Student: The target is a DUF306 domain-containing protein from Bacteroidales: MKQILFFCLAVLGAVSCKSAKENLPLTGVNWVAESLNGKELKMKNSNQQVSITFEKAGKKVAGQAGCNRFFGTYATEEDKLTFSQMGATKMACPNMDIEVTFFKMLDETNRFVIKNDKLSLKNDGNVIAVFKAEKIEKKK

The starting binder is a nanobody, numbered sequentially rather than by an antibody scheme: QLQLVESGGGLVQAGGSLRLSCTASGSTRTMGWFRQGPGKEREFVAVIYSGIGLTLYVDSVKGRFTISRDNAKNTLYLQMNSLKSEDTAVYYCAADASSSVGLEYWGKGTRVTVSS

Co-folded model of the target and the binder:
């Protein structure tokens, strides 16, 4: 116990040992929406959530936009991010508001920032959507 | 201050067609159509996202309505085919001219009446 605490503080330069958390990569993470357009989302049922995954190969995106799945293309350079060539499934949805808002946020996105396990989509300096990395569960 | 002006509404027989237009006074990014029927809440009809190239429709109009836009004319269209009495409503154009929250600009609406 004491040696683990001492080792952590001493090895990593004291006060910044655990406070300098690594940012997750944009790609290979399932990002689950916490807020869209400044409005908090409470999503208990995973088949109704808003989520996005960025693929390294081919610059593809895919995920859930409420009750419909979506796919498309993205481009990045440093903190710049844009989406294009988007498509979605056409299932009947009782609540289109979330889906309409989500795609509006994607359409307006031109930048992003990741801090730890949070992805913020931005239009210039304005945060317009916030996502949290989904915890990966080990299942067969 | 973005202004939206709808046109093309009118009286039409069930099964008929109408084409609504909405001209914006400046550049827009997201544009859409909403409607409010007699005694009902305003409901989403269709939206087009110019940057990501996606259109969405409410289920009740899929296959009958087609949204499109002409960016050079700042004009949004709604082609309405196979009209039904339940399509009777005031149709509103909505747009977001900036990277702000929601569709914040609205037209005054154009009335569509579908008679049987």
């Amino acid at each position: 116990m004491k040696q683990i605490l001492f080792f952590c503080l001493a090895v990593l330069g004291a006060v910044s040992c655990k406070s300098a958390k690594e940012n997750l990569p944009l790609t290979g993470v399932n990002w689950v929406a916490e807020s869209l357009n400044g409005k908090e989302l409470k999503m208990k049922n995973s088949n109704q959530q808003v989520s996005i995954t960025f693929e390294k190969a081919g610059k593809k995106v895919a995920g859930q936009a409420g009750c419909n799945r979506f796919f498309g293309t993205y481009a990045t350079e440093e903190d710049k991010l844009t989406f294009s060539q988007m498509g979605a499934t056409k299932m009947a949805c009782p609540n289109m508001d979330i889906e309409v808002t989500f795609f509006k946020m994607l359409d307006e996105t031109n930048r992003f920032v990741i801090k730890n396990d949070k992805l913020s989509l931005k239009n210039d300096g304005n945060v317009i959507a916030v996502f949290k990395a989904e915890k990966i569960e080990k299942k067969k | 201050q973005l202004q939206l002006v709808e046109s093309g509404g009118g009286l039409v027989q069930a099964g008929g067609s109408l084409r609504l237009s909405c001209t914006a006074s400046g550049s827009t990014r997201t544009m859409g159509w909403f409607r409010q029927g007699p005694g009902k809440e305003r409901e989403f009809v269709a939206v087009i996202y110019s940057g990501i190239g996606l259109t969405l429709y409410v289920d009740s109009v899929k296959g009958r309505f087609t949204i499109s836009r002409d960016n050079a004319k700042n004009t949004l269209y709604l082609q309405m085919n196979s009209l039904k009495s339940e399509d009777t409503a005031v149709y509103y154009c909505a747009a977001d001219a900036s990277s702000s929250v929601g569709l914040e600009y609205w037209g005054k609406g154009t009335r569509v009446t579908v008679s049987s």

Where does it sit?

Tutor: Against the target's helical stretch from Met96 to Glu108 and the loop from Gln85 to Ala92. The site combines hydrophobic Met86, Val100 and Phe103 with charged Lys104, Asp107 and Glu108. All structures and binding effects here are computed, with no experimental test.

Student: The first round substitutes Gly102→Thr in the binder. What happens?

Tutor: Gly102 only grazes target Lys104. Predicted binding is essentially unchanged, so the start remains the parent sequence. Threonine brushes target Asn37 and Lys104, probably too lightly to matter.

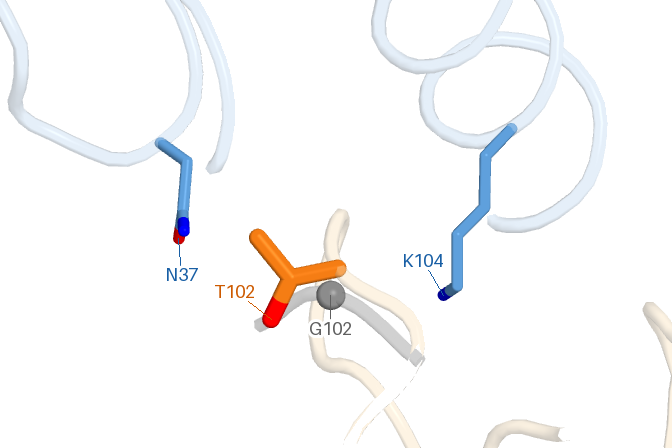
Gly102→Thr near target Asn37 and Lys104, with the old residue gray, the new orange and the target blue. In every panel, a dashed line is a polar contact in that particular model; the text goes by what most predictions agree on, which may be fewer bonds.

Student: What about Ser99→Pro, where serine has only faint contact with target Glu108 and Asn123?

Tutor: Predicted binding is improved, and this becomes the parent sequence. Proline rests against both residues. That closer fit seems to outweigh binder Arg29 losing its packing and backbone-directed hydrogen bond at target Asp107.

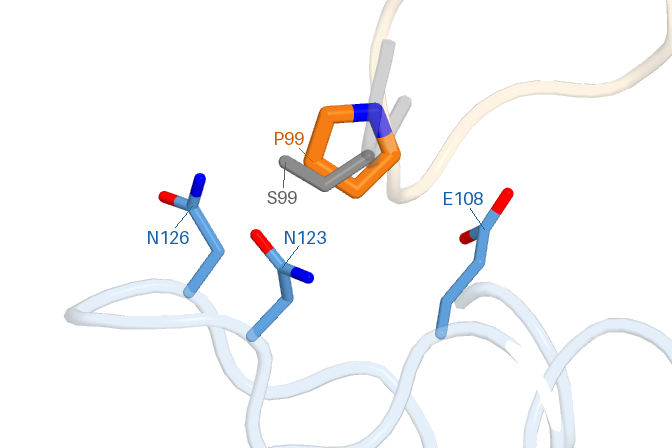
Ser99→Pro beside target Glu108, Asn123 and Asn126.

Student: And Gly51→Ser/Ser100→Gly?

Tutor: The old residues hydrogen-bond through their backbones to target Asp107 and Glu108, respectively. The pair is expected to help and is carried forward. Both bonds persist, Ser51 adds a side-chain bond to Asp107, and binder Ser50 now bonds there too, although binder Ile52 leaves target Leu106. Hydroxyls suit a carboxylate, but neither substitution can be credited alone.

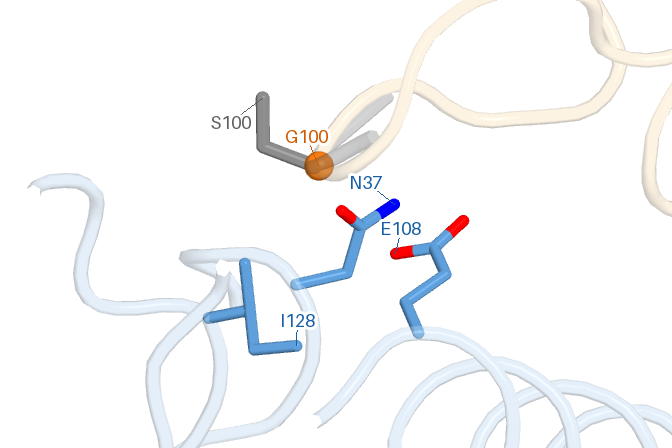
Ser100→Gly with target Asn37, Glu108 and Ile128.

Student: Pro99 lies against target Glu108 and Asn123. What does Pro99→Ser do in this background?

Tutor: It reduces predicted binding, so proline stays. Serine packs against Asn123 only, and binder Val101 loses its backbone bond to target Lys104. This suggests that filling the space beside Glu108 matters.

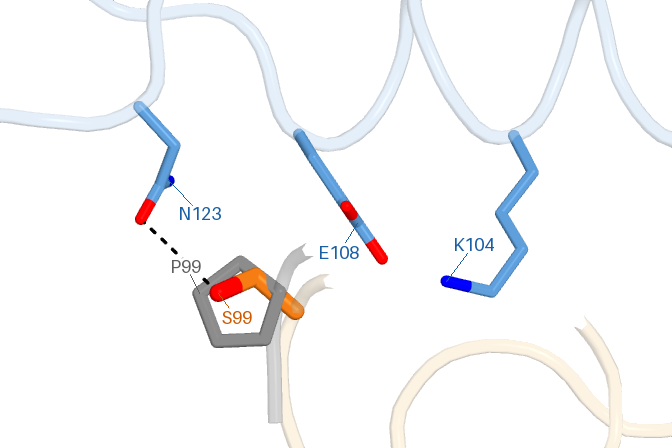
Pro99→Ser near target Lys104, Glu108 and Asn123.

Student: How does Tyr49→Ile fare?

Tutor: Tyr49 contacts target Val100, Phe103, Lys104 and Asp107, and hydrogen-bonds to the Val100 backbone. Predicted binding is greatly reduced. The variant cannot be placed reliably, so its contacts are unknown, but isoleucine presumably cannot replace the ring's reach or its hydroxyl.

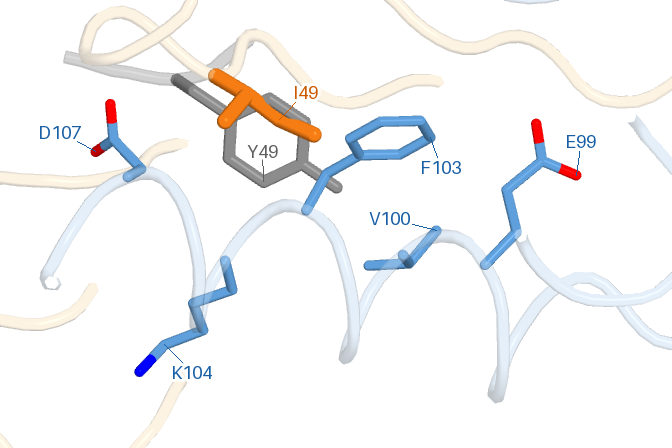
Tyr49→Ile laid onto the earlier pose, near target Val100, Phe103, Lys104 and Asp107.

Student: Leu54 nestles against target Met86, Gly87 and Phe103. What about Leu54→Phe?

Tutor: That is expected to hurt. Phenylalanine keeps Met86 and Phe103 but loses Gly87. Though also hydrophobic, its flat ring may fit between loop and helix less well than branched leucine.

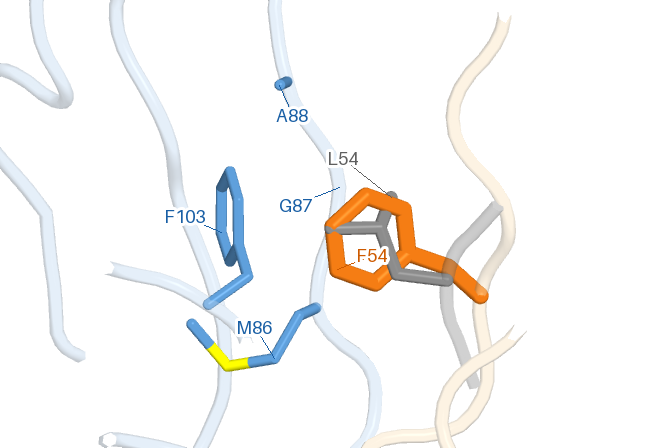
Leu54→Phe among target Met86, Gly87, Ala88 and Phe103.

Student: And Pro99→Val, at the contact with target Glu108 and Asn123?

Tutor: Predicted binding is about the same, and the parent sequence keeps proline. Valine covers both residues, while binder Arg29 gains a salt bridge to target Asp107. Compact nonpolar bulk may matter more here than proline's ring.

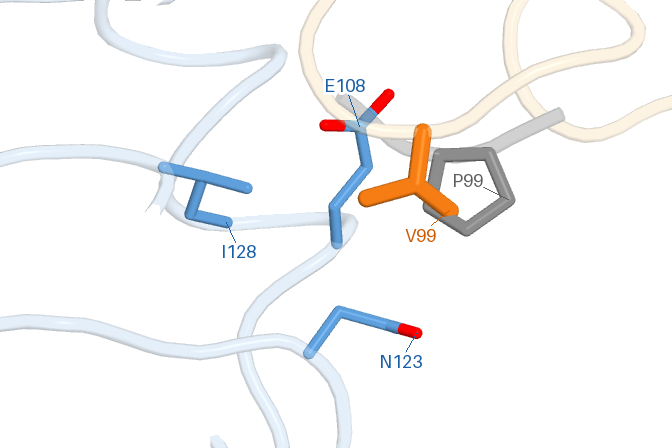
Pro99→Val beside target Glu108, Asn123 and Ile128.

Student: What comes of Leu56→Arg/Gly100→Tyr?

Tutor: Leu56 touches target Glu99, Val100 and Phe103, while Gly100's backbone bonds to target Glu108. Predicted binding falls sharply. Arginine keeps Phe103, forms a salt bridge with Glu99 and bonds to the target's Thr89 backbone, but loses Val100. Tyrosine trades Glu108 for target Asn37, Asn126 and Ile128. The new polar contacts may not repay the cost of shedding water, though either substitution could be responsible.

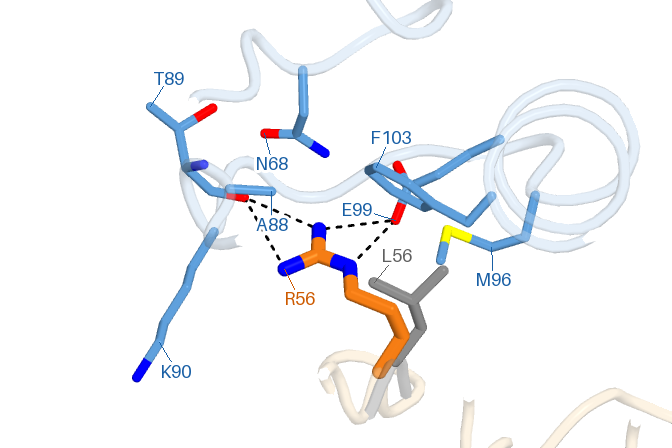
Leu56→Arg with target Thr89, Met96, Glu99 and Phe103.

Student: What if Leu56→Ile alone alters that contact with target Glu99, Val100 and Phe103?

Tutor: Predicted binding is reduced, so leucine stays. Isoleucine retains Glu99 and Phe103 but misses Val100, probably because it branches closer to the backbone.

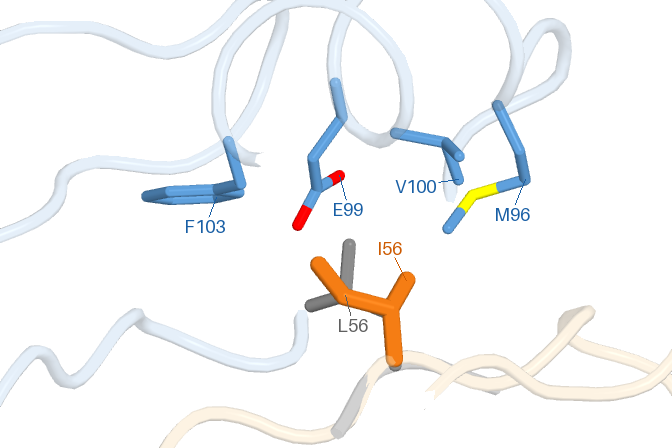
Leu56→Ile facing target Met96, Glu99, Val100 and Phe103.

Student: And the converse swap, Ile52→Leu?

Tutor: Ile52 sits against target Phe83, Met86, Phe103 and Asp107, with backbone bonds to Met86 and Asp107. Predicted binding is effectively unchanged, and isoleucine is retained. Leucine adds packing with target Leu106 and a backbone bond to target Gln85, but loses the Asp107 bond. This pocket apparently accepts either shape.

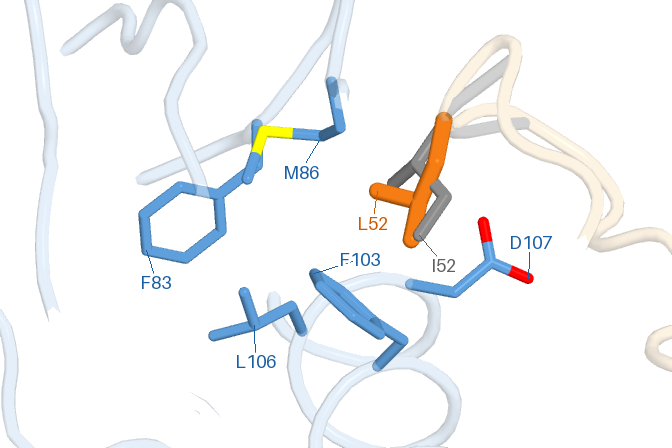
Ile52→Leu among target Phe83, Met86, Phe103, Leu106 and Asp107.

Student: Binder Leu103 makes no consistent contact with the target. What does Leu103→Trp do?

Tutor: It is expected to help, and it joins the parent sequence. Tryptophan only skims target Val100, so the contacts do not explain the gain.

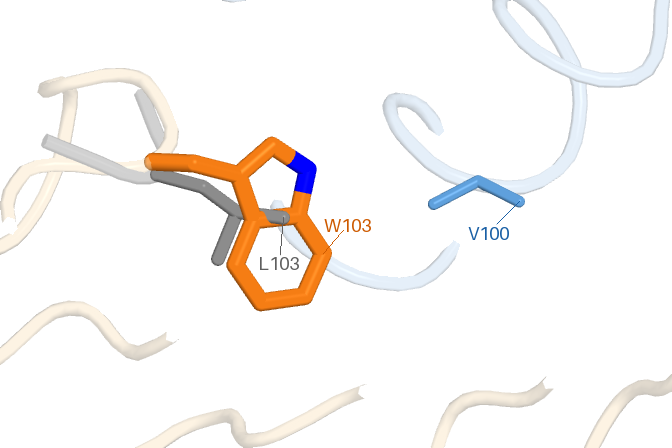
Leu103→Trp near target Val100.

Student: How about Gly53→Glu, where glycine just brushes target Met86?

Tutor: Predicted binding stays about level, and glycine is kept. Glutamate lightly touches target Gln85 and Met86, while binder Val101 loses its backbone bond to target Lys104. The new charge probably remains mostly in water.

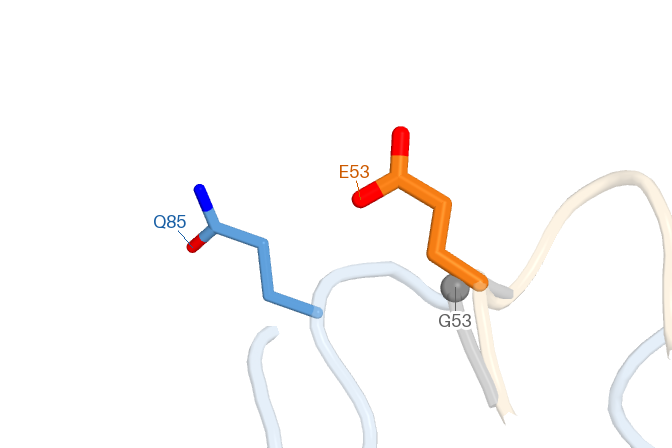
Gly53→Glu beside target Gln85.

Student: What does Leu54→Asp do where leucine meets target Met86, Gly87 and Phe103?

Tutor: It is expected to hurt badly. No dependable pose emerges, but a short, charged side chain would plausibly be costly to bury against that hydrophobic patch.

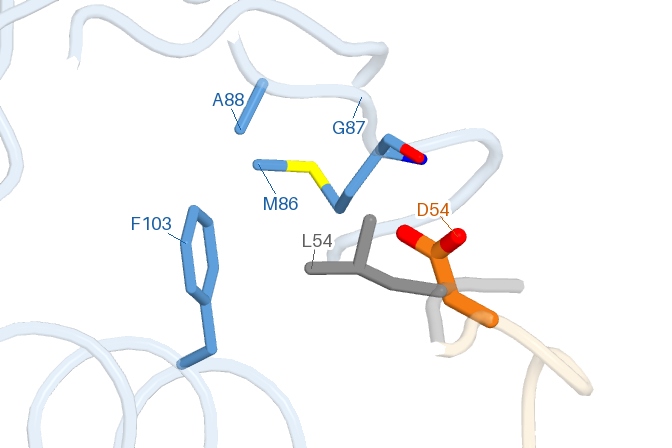
Leu54→Asp laid onto the earlier pose, near target Met86, Gly87, Ala88 and Phe103.

Student: And the round with Ser51→Gly/Leu56→Tyr?

Tutor: Ser51 hydrogen-bonds to target Asp107 through backbone and side chain, and Leu56 contacts target Glu99, Val100 and Phe103. Predicted binding is greatly reduced. Tyrosine keeps those contacts, adding target Met96 and a hydrogen bond to target Asn68. Glycine retains only the backbone bond, and binder Ser50 lets go of Asp107. Losing that network is a plausible cause, but tyrosine's bulk may contribute.

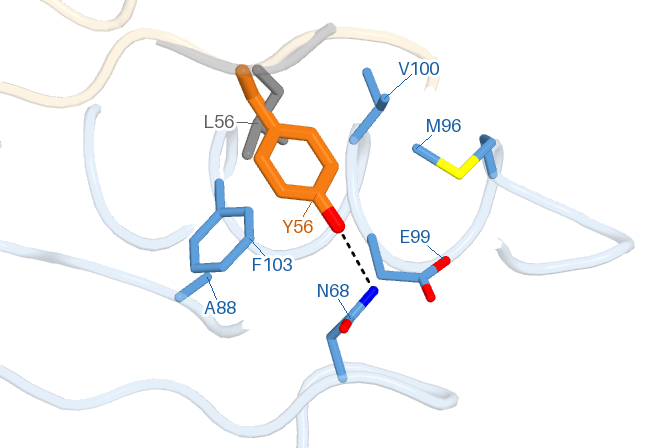
Leu56→Tyr with target Asn68, Met96, Glu99, Val100 and Phe103.

Student: What about Leu54→Thr/Ser98→Thr?

Tutor: Leu54 spans target Met86, Gly87 and Phe103, whereas Ser98 only grazes target Lys104 and Glu108. Predicted binding drops steeply, so neither is kept. Thr54 reaches only Phe103, and Thr98 skims Glu108. The other substitutions at 54 make it the likelier cause, though this round cannot separate them.

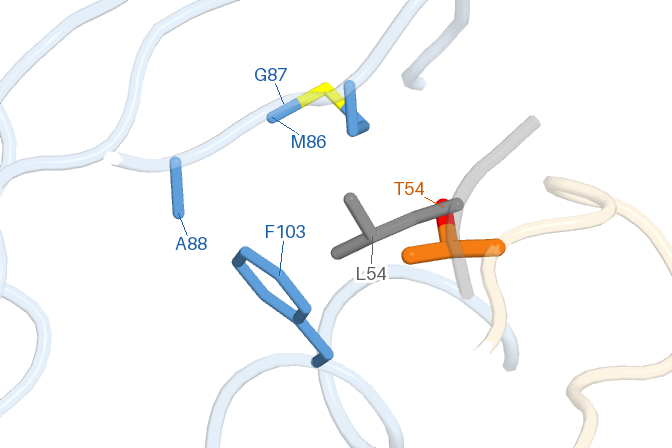
Leu54→Thr near target Met86, Gly87, Ala88 and Phe103.

Student: Which design comes out best overall?

Tutor: The one carrying Gly51→Ser/Ser99→Pro/Ser100→Gly/Leu103→Trp. Its predicted binding is much improved over the start, with moderate confidence in the modelled interface. Its sequence is: QLQLVESGGGLVQAGGSLRLSCTASGSTRTMGWFRQGPGKEREFVAVIYSSIGLTLYVDSVKGRFTISRDNAKNTLYLQMNSLKSEDTAVYYCAADASPGVGWEYWGKGTRVTVSS

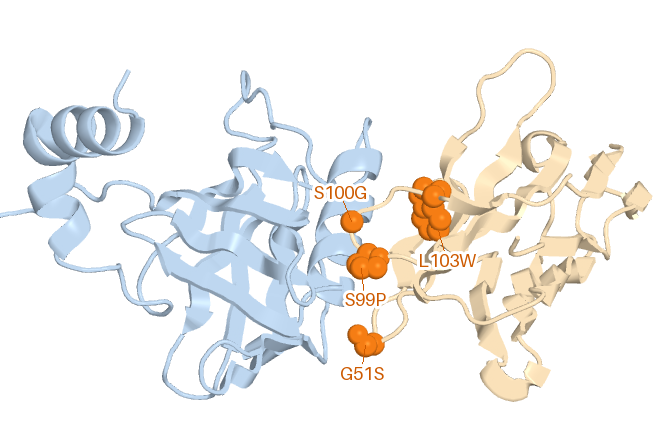
The final complex, with the target pale blue, the binder pale orange and side chains differing from the start as orange spheres.

Student: So what does this target want from a binder?

Tutor: The predictions favor a hydrophobic cluster around target Phe103: binder Tyr49 with its hydrogen-bonding hydroxyl, isoleucine or leucine at 52, and leucines at 54 and 56. Beside it, they favor binder Ser50 and Ser51 bonding to target Asp107, and proline or valine at 99 against target Glu108 and Asn123. Binder Gly100 is supported only together with Ser51, and Trp103 is favored for unclear reasons. They argue against replacing Tyr49 with isoleucine, putting aspartate or phenylalanine at 54, or reshaping Leu56, and against assuming that extra contacts mean a better fit.